# Reading a nanobody interface with an EAL domain protein

The starting design is a 126-residue nanobody modelled against an EAL domain-containing protein from Escherichia. It sits mainly on CDR3, which pairs backbone to backbone with a target strand and reaches a nearby acidic loop. CDR2 covers a hydrophobic patch, and CDR1 touches the rim.

Target sequence, possibly one domain of the protein: MEVIYIVEPIISTSTNKLIAVEVLSRFYSNEGAILSTQKVLGIFTSKMKINLLKSQLNTIIKYKYFFECHNILCSINVDYDTCLYIYGNKQIQELLINNKFIAIEISENYPDLSDEDYIISFLLTLTDNVWLDDFGNGNATMVMTPTY

Starting nanobody: QVQLQESGGGLVQAGGSLRLSCAASGSKFRTYTVGWYRQAPGKEREFVAGINSFGETNYADSVKGRFTISRDNAKNTVYLQMNSLKPEDTAVYYCAVTRIILRSGGLRSEERYKYWGQGTQVTVSS

Backbone model:
């Protein structure tokens, strides 16, 4: 199974400007068939999710100049297990502190999603860019892939 | 801690306009997501409009095209411009905030707003 990363644009509805891109994973079988992202992530262990996070961050950092020069944020999707890992990992914490263009988008199935949550409150000390895109069907992002 | 003060409410004739303000005393206001809610007598509190820190907005269907939410980060204030007011808009209007950046439909999620103002009365006469 192979993974590639694509980006989807996030446009401000009030300014019509590109404000961010969302990093998404695409999974392929050994035979080259695209796999359901939801089904693949659904069977991931906590360790596999953490390895995915590290791989995404290492990839995103290569494009630091682009994001900072264009004043565009780059969001990564995290769930509860990944948030808990960040809470316990100072290297990742320092990476987020030093790279403010990286936004953290919290999964909507996070069990106690509020800014009173201990883990969420901690993430807010690292960055102001902690996001929630609720299942309320208000997402207006355009689908644009930077790859083939 | 965040303290919120709504202002701009009052009595207005149908078809008229009001501008509500929500002023905050917090130092990080520019990073807040701000929502307006309203509650009429005998009804449940309902979402009116919301705006996040980068200017993304969401509106209840009943107010789309009549109400406009905006923010002035230099003044730590969010505004709700209410035009073409109807008697059905009569309610106490509440300002609410959270530090989580709520996007799209998340702007409607009442349970995510932590700090709430005391409310300002809007009365629209026929």
């Amino acid at each position: 199974m192979e993974v590639i990363y694509i980006v989807e644009p996030i446009i401000s509805t009030s300014t019509n400007k590109l404000i961010a891109v969302e990093v998404l994973s695409r999974f392929y079988s050994n035979e080259g068939a695209i796999l359901s992202t939801q089904k693949v992530l659904g069977i991931f262990t906590s360790k596999m999710k953490i390895n995915l996070l590290k791989s995404q961050l290492n990839t995103i950092i290569k494009y630091k100049y682009f994001f900072e020069c264009h004043n565009i944020l780059c969001s990564i999707n995290v769930d509860y297990d990944t948030c808990l890992y960040i809470y316990g990992n100072k290297q990742i914490q320092e990476l987020l502190i030093n790279n403010k263009f990286i936004a953290i988008e919290i999964s909507e199935n996070y069990p106690d999603l509020s800014d009173e949550d201990y883990i969420i409150s901690f993430l807010l000390t690292l960055t102001d860019n902690v996001w929630l895109d609720d299942f309320g069907n208000g997402n207006a992002t355009m689908v644009m892939t930077p790859t083939y | 801690q965040v303290q919120l003060q709504e202002s701009g409410g009052g009595l207005v004739q149908a078809g008229g306009s009001l501008r509500l303000s929500c002023a905050a005393s917090g130092s990080k206001f520019r990073t807040y997501t701000v929502g307006w809610y309203r509650q009429a007598p005998g009804k449940e509190r309902e979402f009116v409009a919301g705006i996040n820190s980068f200017g993304e907005t969401n509106y209840a269907d009943s107010v789309k095209g009549r109400f406009t939410i905006s923010r002035d980060n230099a003044k730590n204030t969010v505004y709700l411009q209410m035009n073409s007011l109807k008697p059905e808009d009569t309610a106490v209007y509440y300002c609410a905030v959270t530090r989580i950046i709520l996007r799209s439909g998340g702007l409607r999620s009442e349970e995510r707003y932590k700090y709430w103002g005391q409310g300002t009365q809007v009365t629209v006469s026929s």

Numbering is sequential along each chain and follows no antibody scheme. All structures and outcomes here are computed predictions, untested by experiment.

Binder Ile101 and Arg103 make the backbone hydrogen bonds to the strand, at target Val130 and Leu132. Binder Thr98, Arg99 and Lys114 meet the loop at target Asp115 and Glu116. Binder Phe54 rests on target Ile19 and Trp131, while binder Lys28, Thr31 and Arg99 gather around target Asp128. Each candidate is built on the incumbent, the best design so far, and compared with it.

## CDR3 along the target strand

The I100L variant is predicted to gain affinity for the target. Ile100 lies against target Ser114, Asp115, Ile120 and Trp131. Leucine keeps Ser114 and Asp115 but trades the others for Val130 and Leu132, while binder Arg103 loses touch with target Ile10. Moving the branch one carbon outward probably fits the space between loop and strand better. This candidate becomes the incumbent.

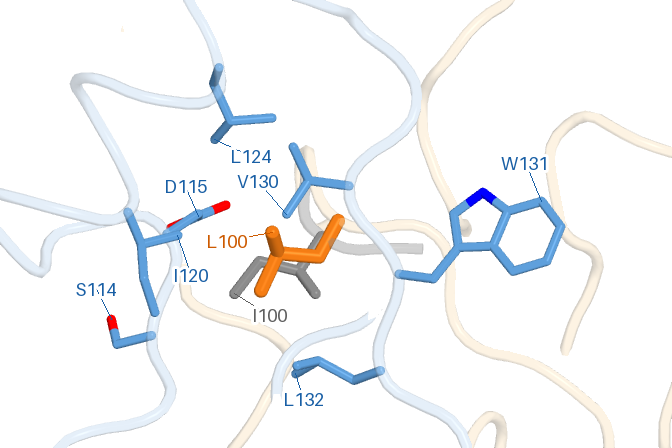
I100L among target Ser114, Asp115, Ile120, Val130 and Leu132, with the old side chain gray, the new one orange and target residues blue. Only one of the repeated predictions is pictured each time, with dashes for its possible hydrogen bonds; only those that persist from model to model count as bonds in the text.

Against the incumbent, T98H is predicted to make a poorer binder. Threonine's hydrogen bond to target Asp115 gives way to histidine packing against target Leu132, and the pose shifts. Binder Arg30 gains a salt bridge to target Asp128, but binder Arg99 comes off target Leu124, among other changes. The ring may be too bulky to replace a small hydroxyl beside the loop, and Thr98 stays.

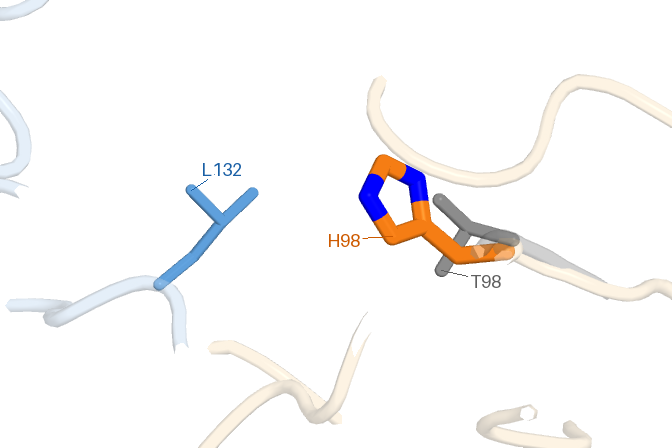
T98H beside target Leu132, with the old binder laid onto the new pose.

After R103V and R112W together, the binder is expected to show a large loss in affinity. In the incumbent, Arg103 forms a salt bridge with target Asp133, and Arg112 hydrogen-bonds to the backbone of target Leu113 while leaning on target Leu132. The candidate has no reliable modelled placement, so its contacts cannot be read. Losing those polar anchors is a plausible cause, though neither substitution can be blamed alone. Both arginines stay.

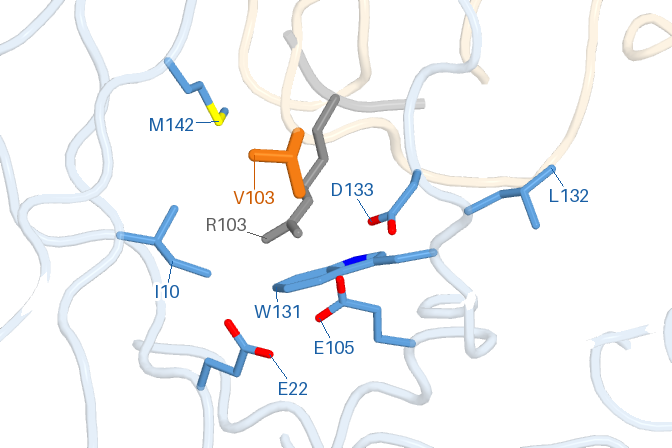
R103V with target Ile10, Trp131, Leu132 and Asp133.

## The hydrophobic surface around target Trp131

The combined F54I and I101L change is computed to be about neutral for binding. Ile54 keeps phenylalanine's contacts with target Ile19 and Trp131 but drops target Leu73. Leu101, like isoleucine, touches target Trp131 and holds the strand pairing, although the pose shifts. Those hydrogen bonds use the main chain, which may explain the tolerance. Neither substitution is kept.

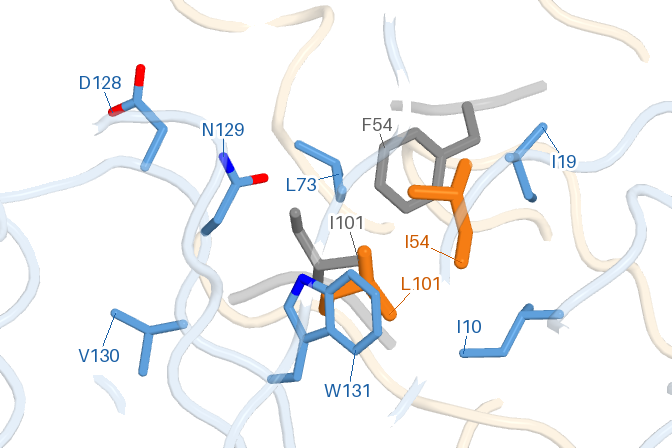
F54I and I101L with target Ile19, Leu73, Val130 and Trp131.

L100D seems to diminish predicted affinity sharply. Leu100 nestles against target Ser114, Asp115, Val130 and Leu132, whereas the aspartate candidate finds no convincing way to sit. A carboxylate here would probably have to shed water among hydrophobic groups while facing the negative charge of target Asp115. Leucine remains.

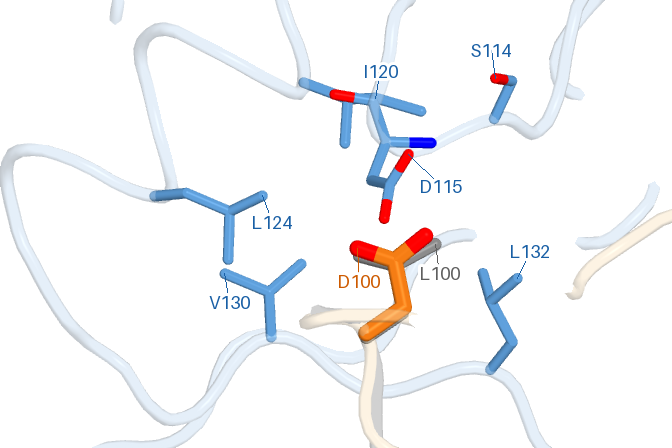
L100D laid onto the earlier design's pose, near target Ser114, Asp115, Val130 and Leu132.

The variant carrying T31S and F54L is predicted to gain affinity. Ser31 touches target Asp128 as threonine does, and Leu54 retains target Ile19 and Trp131 while giving up Leu73. A backbone hydrogen bond from binder Thr57 to target Ser14 also goes. These contacts do not explain the gain or show which substitution supplies it. Both enter the incumbent.

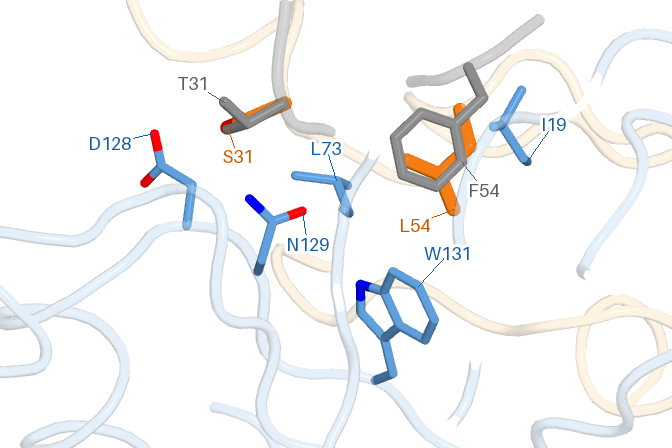
T31S and F54L with target Ile19, Leu73, Asp128 and Trp131.

## The CDR1 rim and the neighbouring core

K28N is predicted to leave binding about where the incumbent has it. Lys28 only grazes target Asp128 in this incumbent's model, and asparagine does the same, so there is apparently little to lose by removing the charge. Lys28 stays.

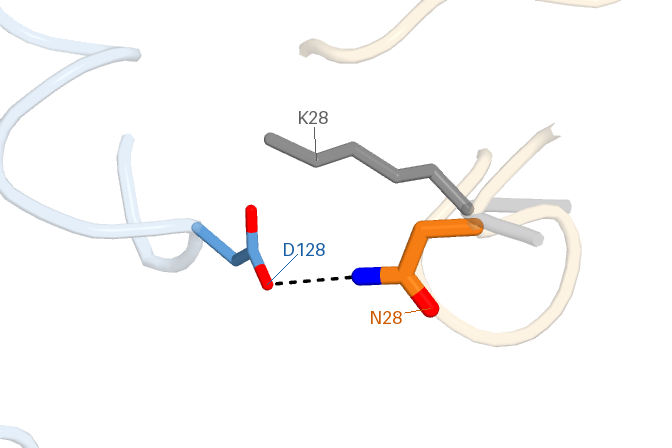
K28N beside target Asp128.

After L100F, the binder is expected to show roughly the incumbent's affinity. Phenylalanine keeps leucine's partners and adds target Ile120. Meanwhile, target Asp115 loses hydrogen bonds from binder Thr98 and Arg99 but gains a salt bridge with binder Lys114. The larger hydrophobe seems to fit, with its extra packing perhaps offset by disturbance at the loop. Leu100 is retained.

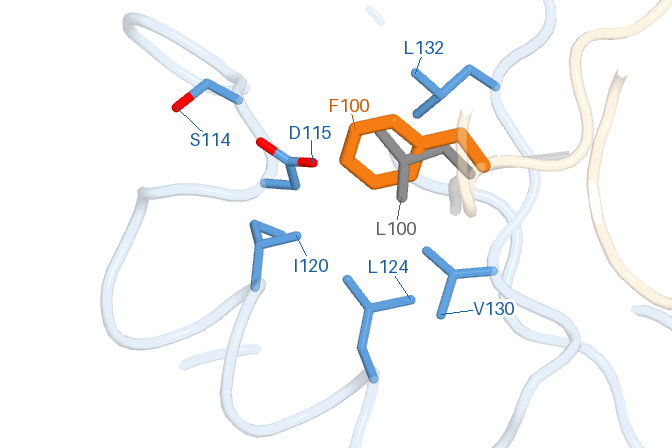
L100F among target Ser114, Asp115, Ile120, Val130 and Leu132.

The I101V change is predicted to help binding. Valine preserves the backbone bonds to target Val130 and Leu132 and the packing against Trp131, shedding only isoleucine's contact with target Asn129. Both residues are beta-branched and suit a strand, so the shorter one may simply fit more easily, though no new contact accounts for the gain. Val101 is carried forward.

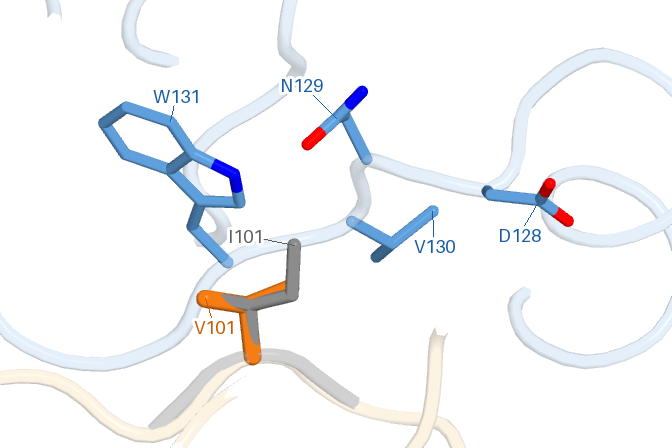
I101V beside target Asn129, Val130 and Trp131.

K28T seems to leave modelled affinity intact. Lys28 does form a salt bridge with target Asp128 in the current incumbent, while threonine makes no lasting contact. Binder Tyr115 also loses its hydrogen bond to target Glu116. Polar pairs at a rim compete with water, which could explain why they count for so little. The incumbent stands.

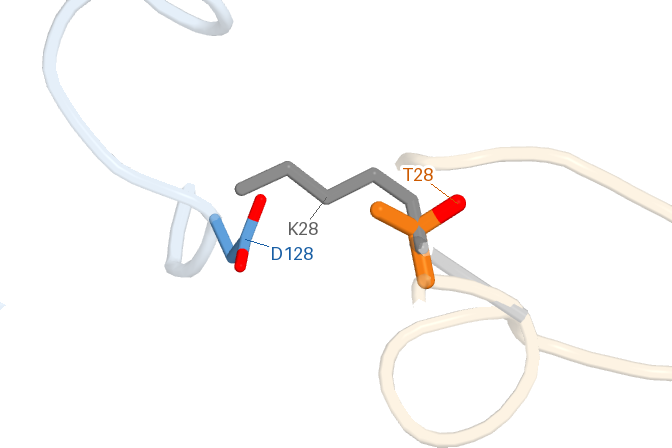
K28T beside target Asp128.

The L54Y variant is predicted to lose a great deal of affinity. Tyrosine keeps leucine's contacts with target Ile19 and Trp131, adds Leu73 and Asn129, and hydrogen-bonds to Asn129. The added contacts do not explain such a loss. Since earlier incumbents accommodate phenylalanine here, the cost may lie in fitting and partly burying the hydroxyl. Leu54 stays.

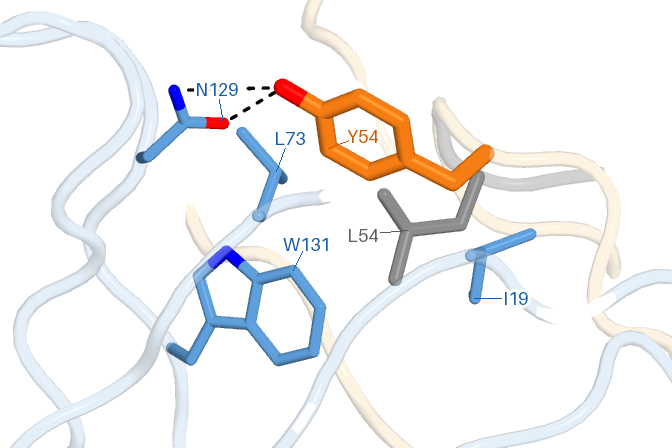
L54Y with target Ile19, Leu73, Asn129 and Trp131.

Against the incumbent, R99K with V101S is predicted to make a far poorer binder. Arg99 forms a salt bridge with target Asp128, lies against target Leu124 and hydrogen-bonds to its backbone, whereas lysine contacts only target Asp115. Ser101 keeps valine's strand pairing and contact with target Trp131, but offers less hydrophobic surface and favors a strand less. Either substitution could be responsible, and both are dropped.

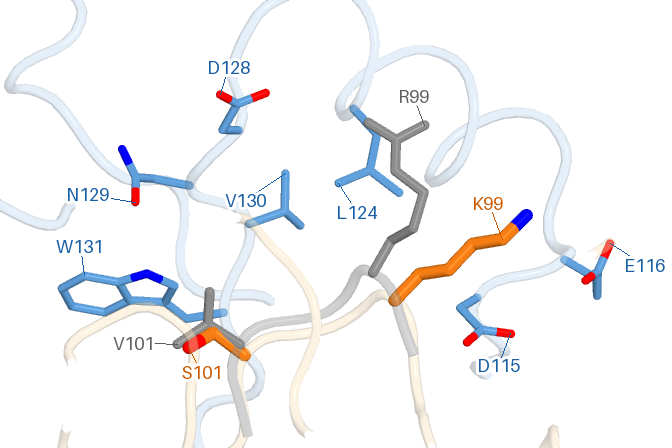
R99K and V101S with target Asp115, Leu124, Asp128, Val130 and Trp131.

After K28Q, the binder is expected to be on a par with the incumbent in affinity. The salt bridge to target Asp128 disappears, and glutamine finds no stable partner. Together with asparagine and threonine, this suggests that position 28 contributes little. The substitution is not adopted.

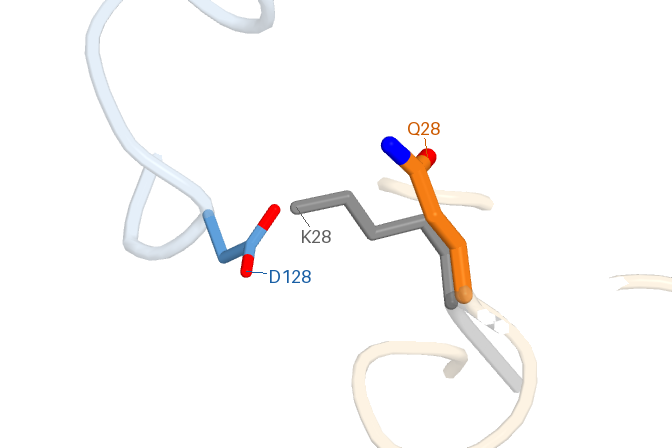
K28Q beside target Asp128.

## The far side of CDR3 and the acidic loop

The paired G106L and K114N change is predicted to help binding. Gly106 has no consistent contact, whereas Leu106 lies against target Leu132, Asp133 and Asp134. Binder Asn114 keeps lysine's packing against target Glu116 and adds hydrogen bonds to target Ser114 and Asp115. Binder Arg99 moves its salt bridge from target Asp128 to Asp115, and binder Arg103 gains one with target Asp133. Added packing and a reorganized polar network could both contribute, so the credit cannot be divided. Both substitutions join the incumbent.

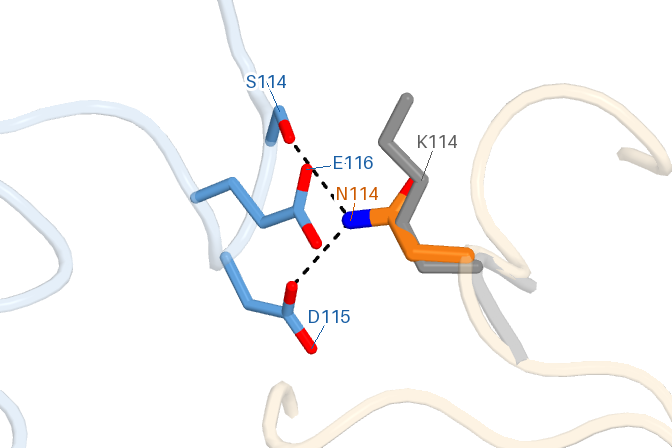
K114N with target Ser114, Asp115 and Glu116.

Y115D seems to leave predicted affinity intact. Binder Tyr115 rests against target Glu116 and hydrogen-bonds to it, while the new aspartate has no persistent partner. Binder Arg99 also loses its salt bridge to target Asp115 and its bond to that residue's backbone. The contacts do not show why these losses cost so little. Tyrosine is retained.

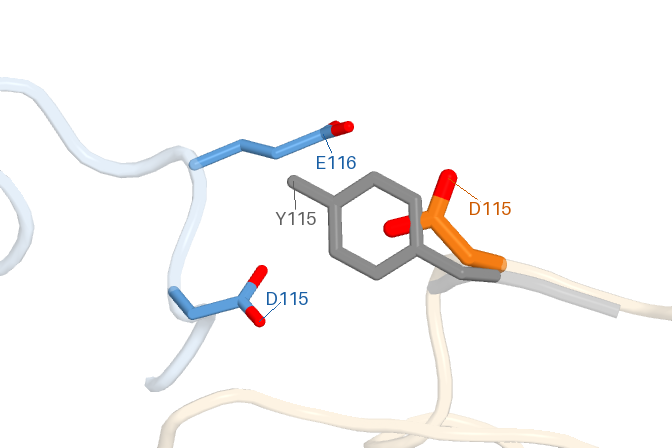
Binder substitution Y115D near target Asp115 and Glu116.

The Y115H variant is expected to keep about the incumbent's affinity. Histidine likewise gives up tyrosine's contacts with target Glu116, suggesting that this interaction is dispensable. The incumbent is unchanged.

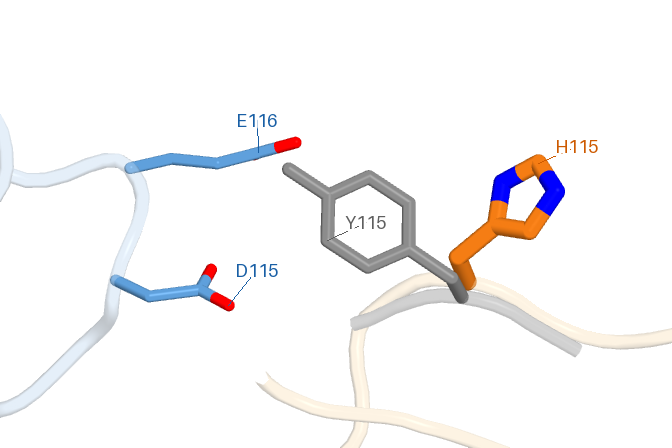
Binder substitution Y115H near target Asp115 and Glu116.

## The whole interface

The best design carries T31S, F54L, I100L, I101V, G106L and K114N. It has a confidently modelled interface and is predicted to bind far better than the start.

Final sequence: QVQLQESGGGLVQAGGSLRLSCAASGSKFRSYTVGWYRQAPGKEREFVAGINSLGETNYADSVKGRFTISRDNAKNTVYLQMNSLKPEDTAVYYCAVTRLVLRSGLLRSEERYNYWGQGTQVTVSS

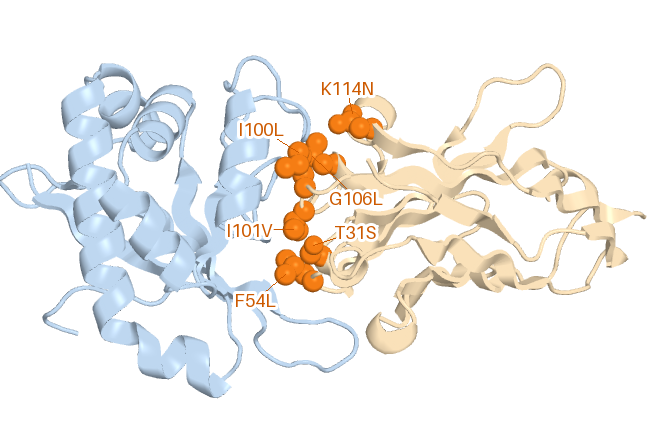
The final complex, with the target pale blue, the binder pale orange and side chains that differ from the start as orange spheres.

The predictions favor a CDR3 that pairs with the target strand from Val130 to Leu132, with a hydrophobe at binder position 100 (leucine, or equally phenylalanine) and a compact valine at 101. Around that core, they favor keeping the small hydroxyl of binder Thr98 and the long, charged Arg99, Arg103 and Arg112, although the arginines are only changed in paired substitutions. Also on paired evidence, they favor leucine at 54 with serine at 31, and leucine at 106 with a hydrogen-bonding asparagine at 114. Binder positions 28 and 115 tolerate every polar replacement tried.

They disfavor aspartate at 100, histidine at 98, tyrosine at 54, hydrophobic replacement of both Arg103 and Arg112, and R99K combined with V101S. At this site, extra contacts alone are a poor guide to predicted affinity.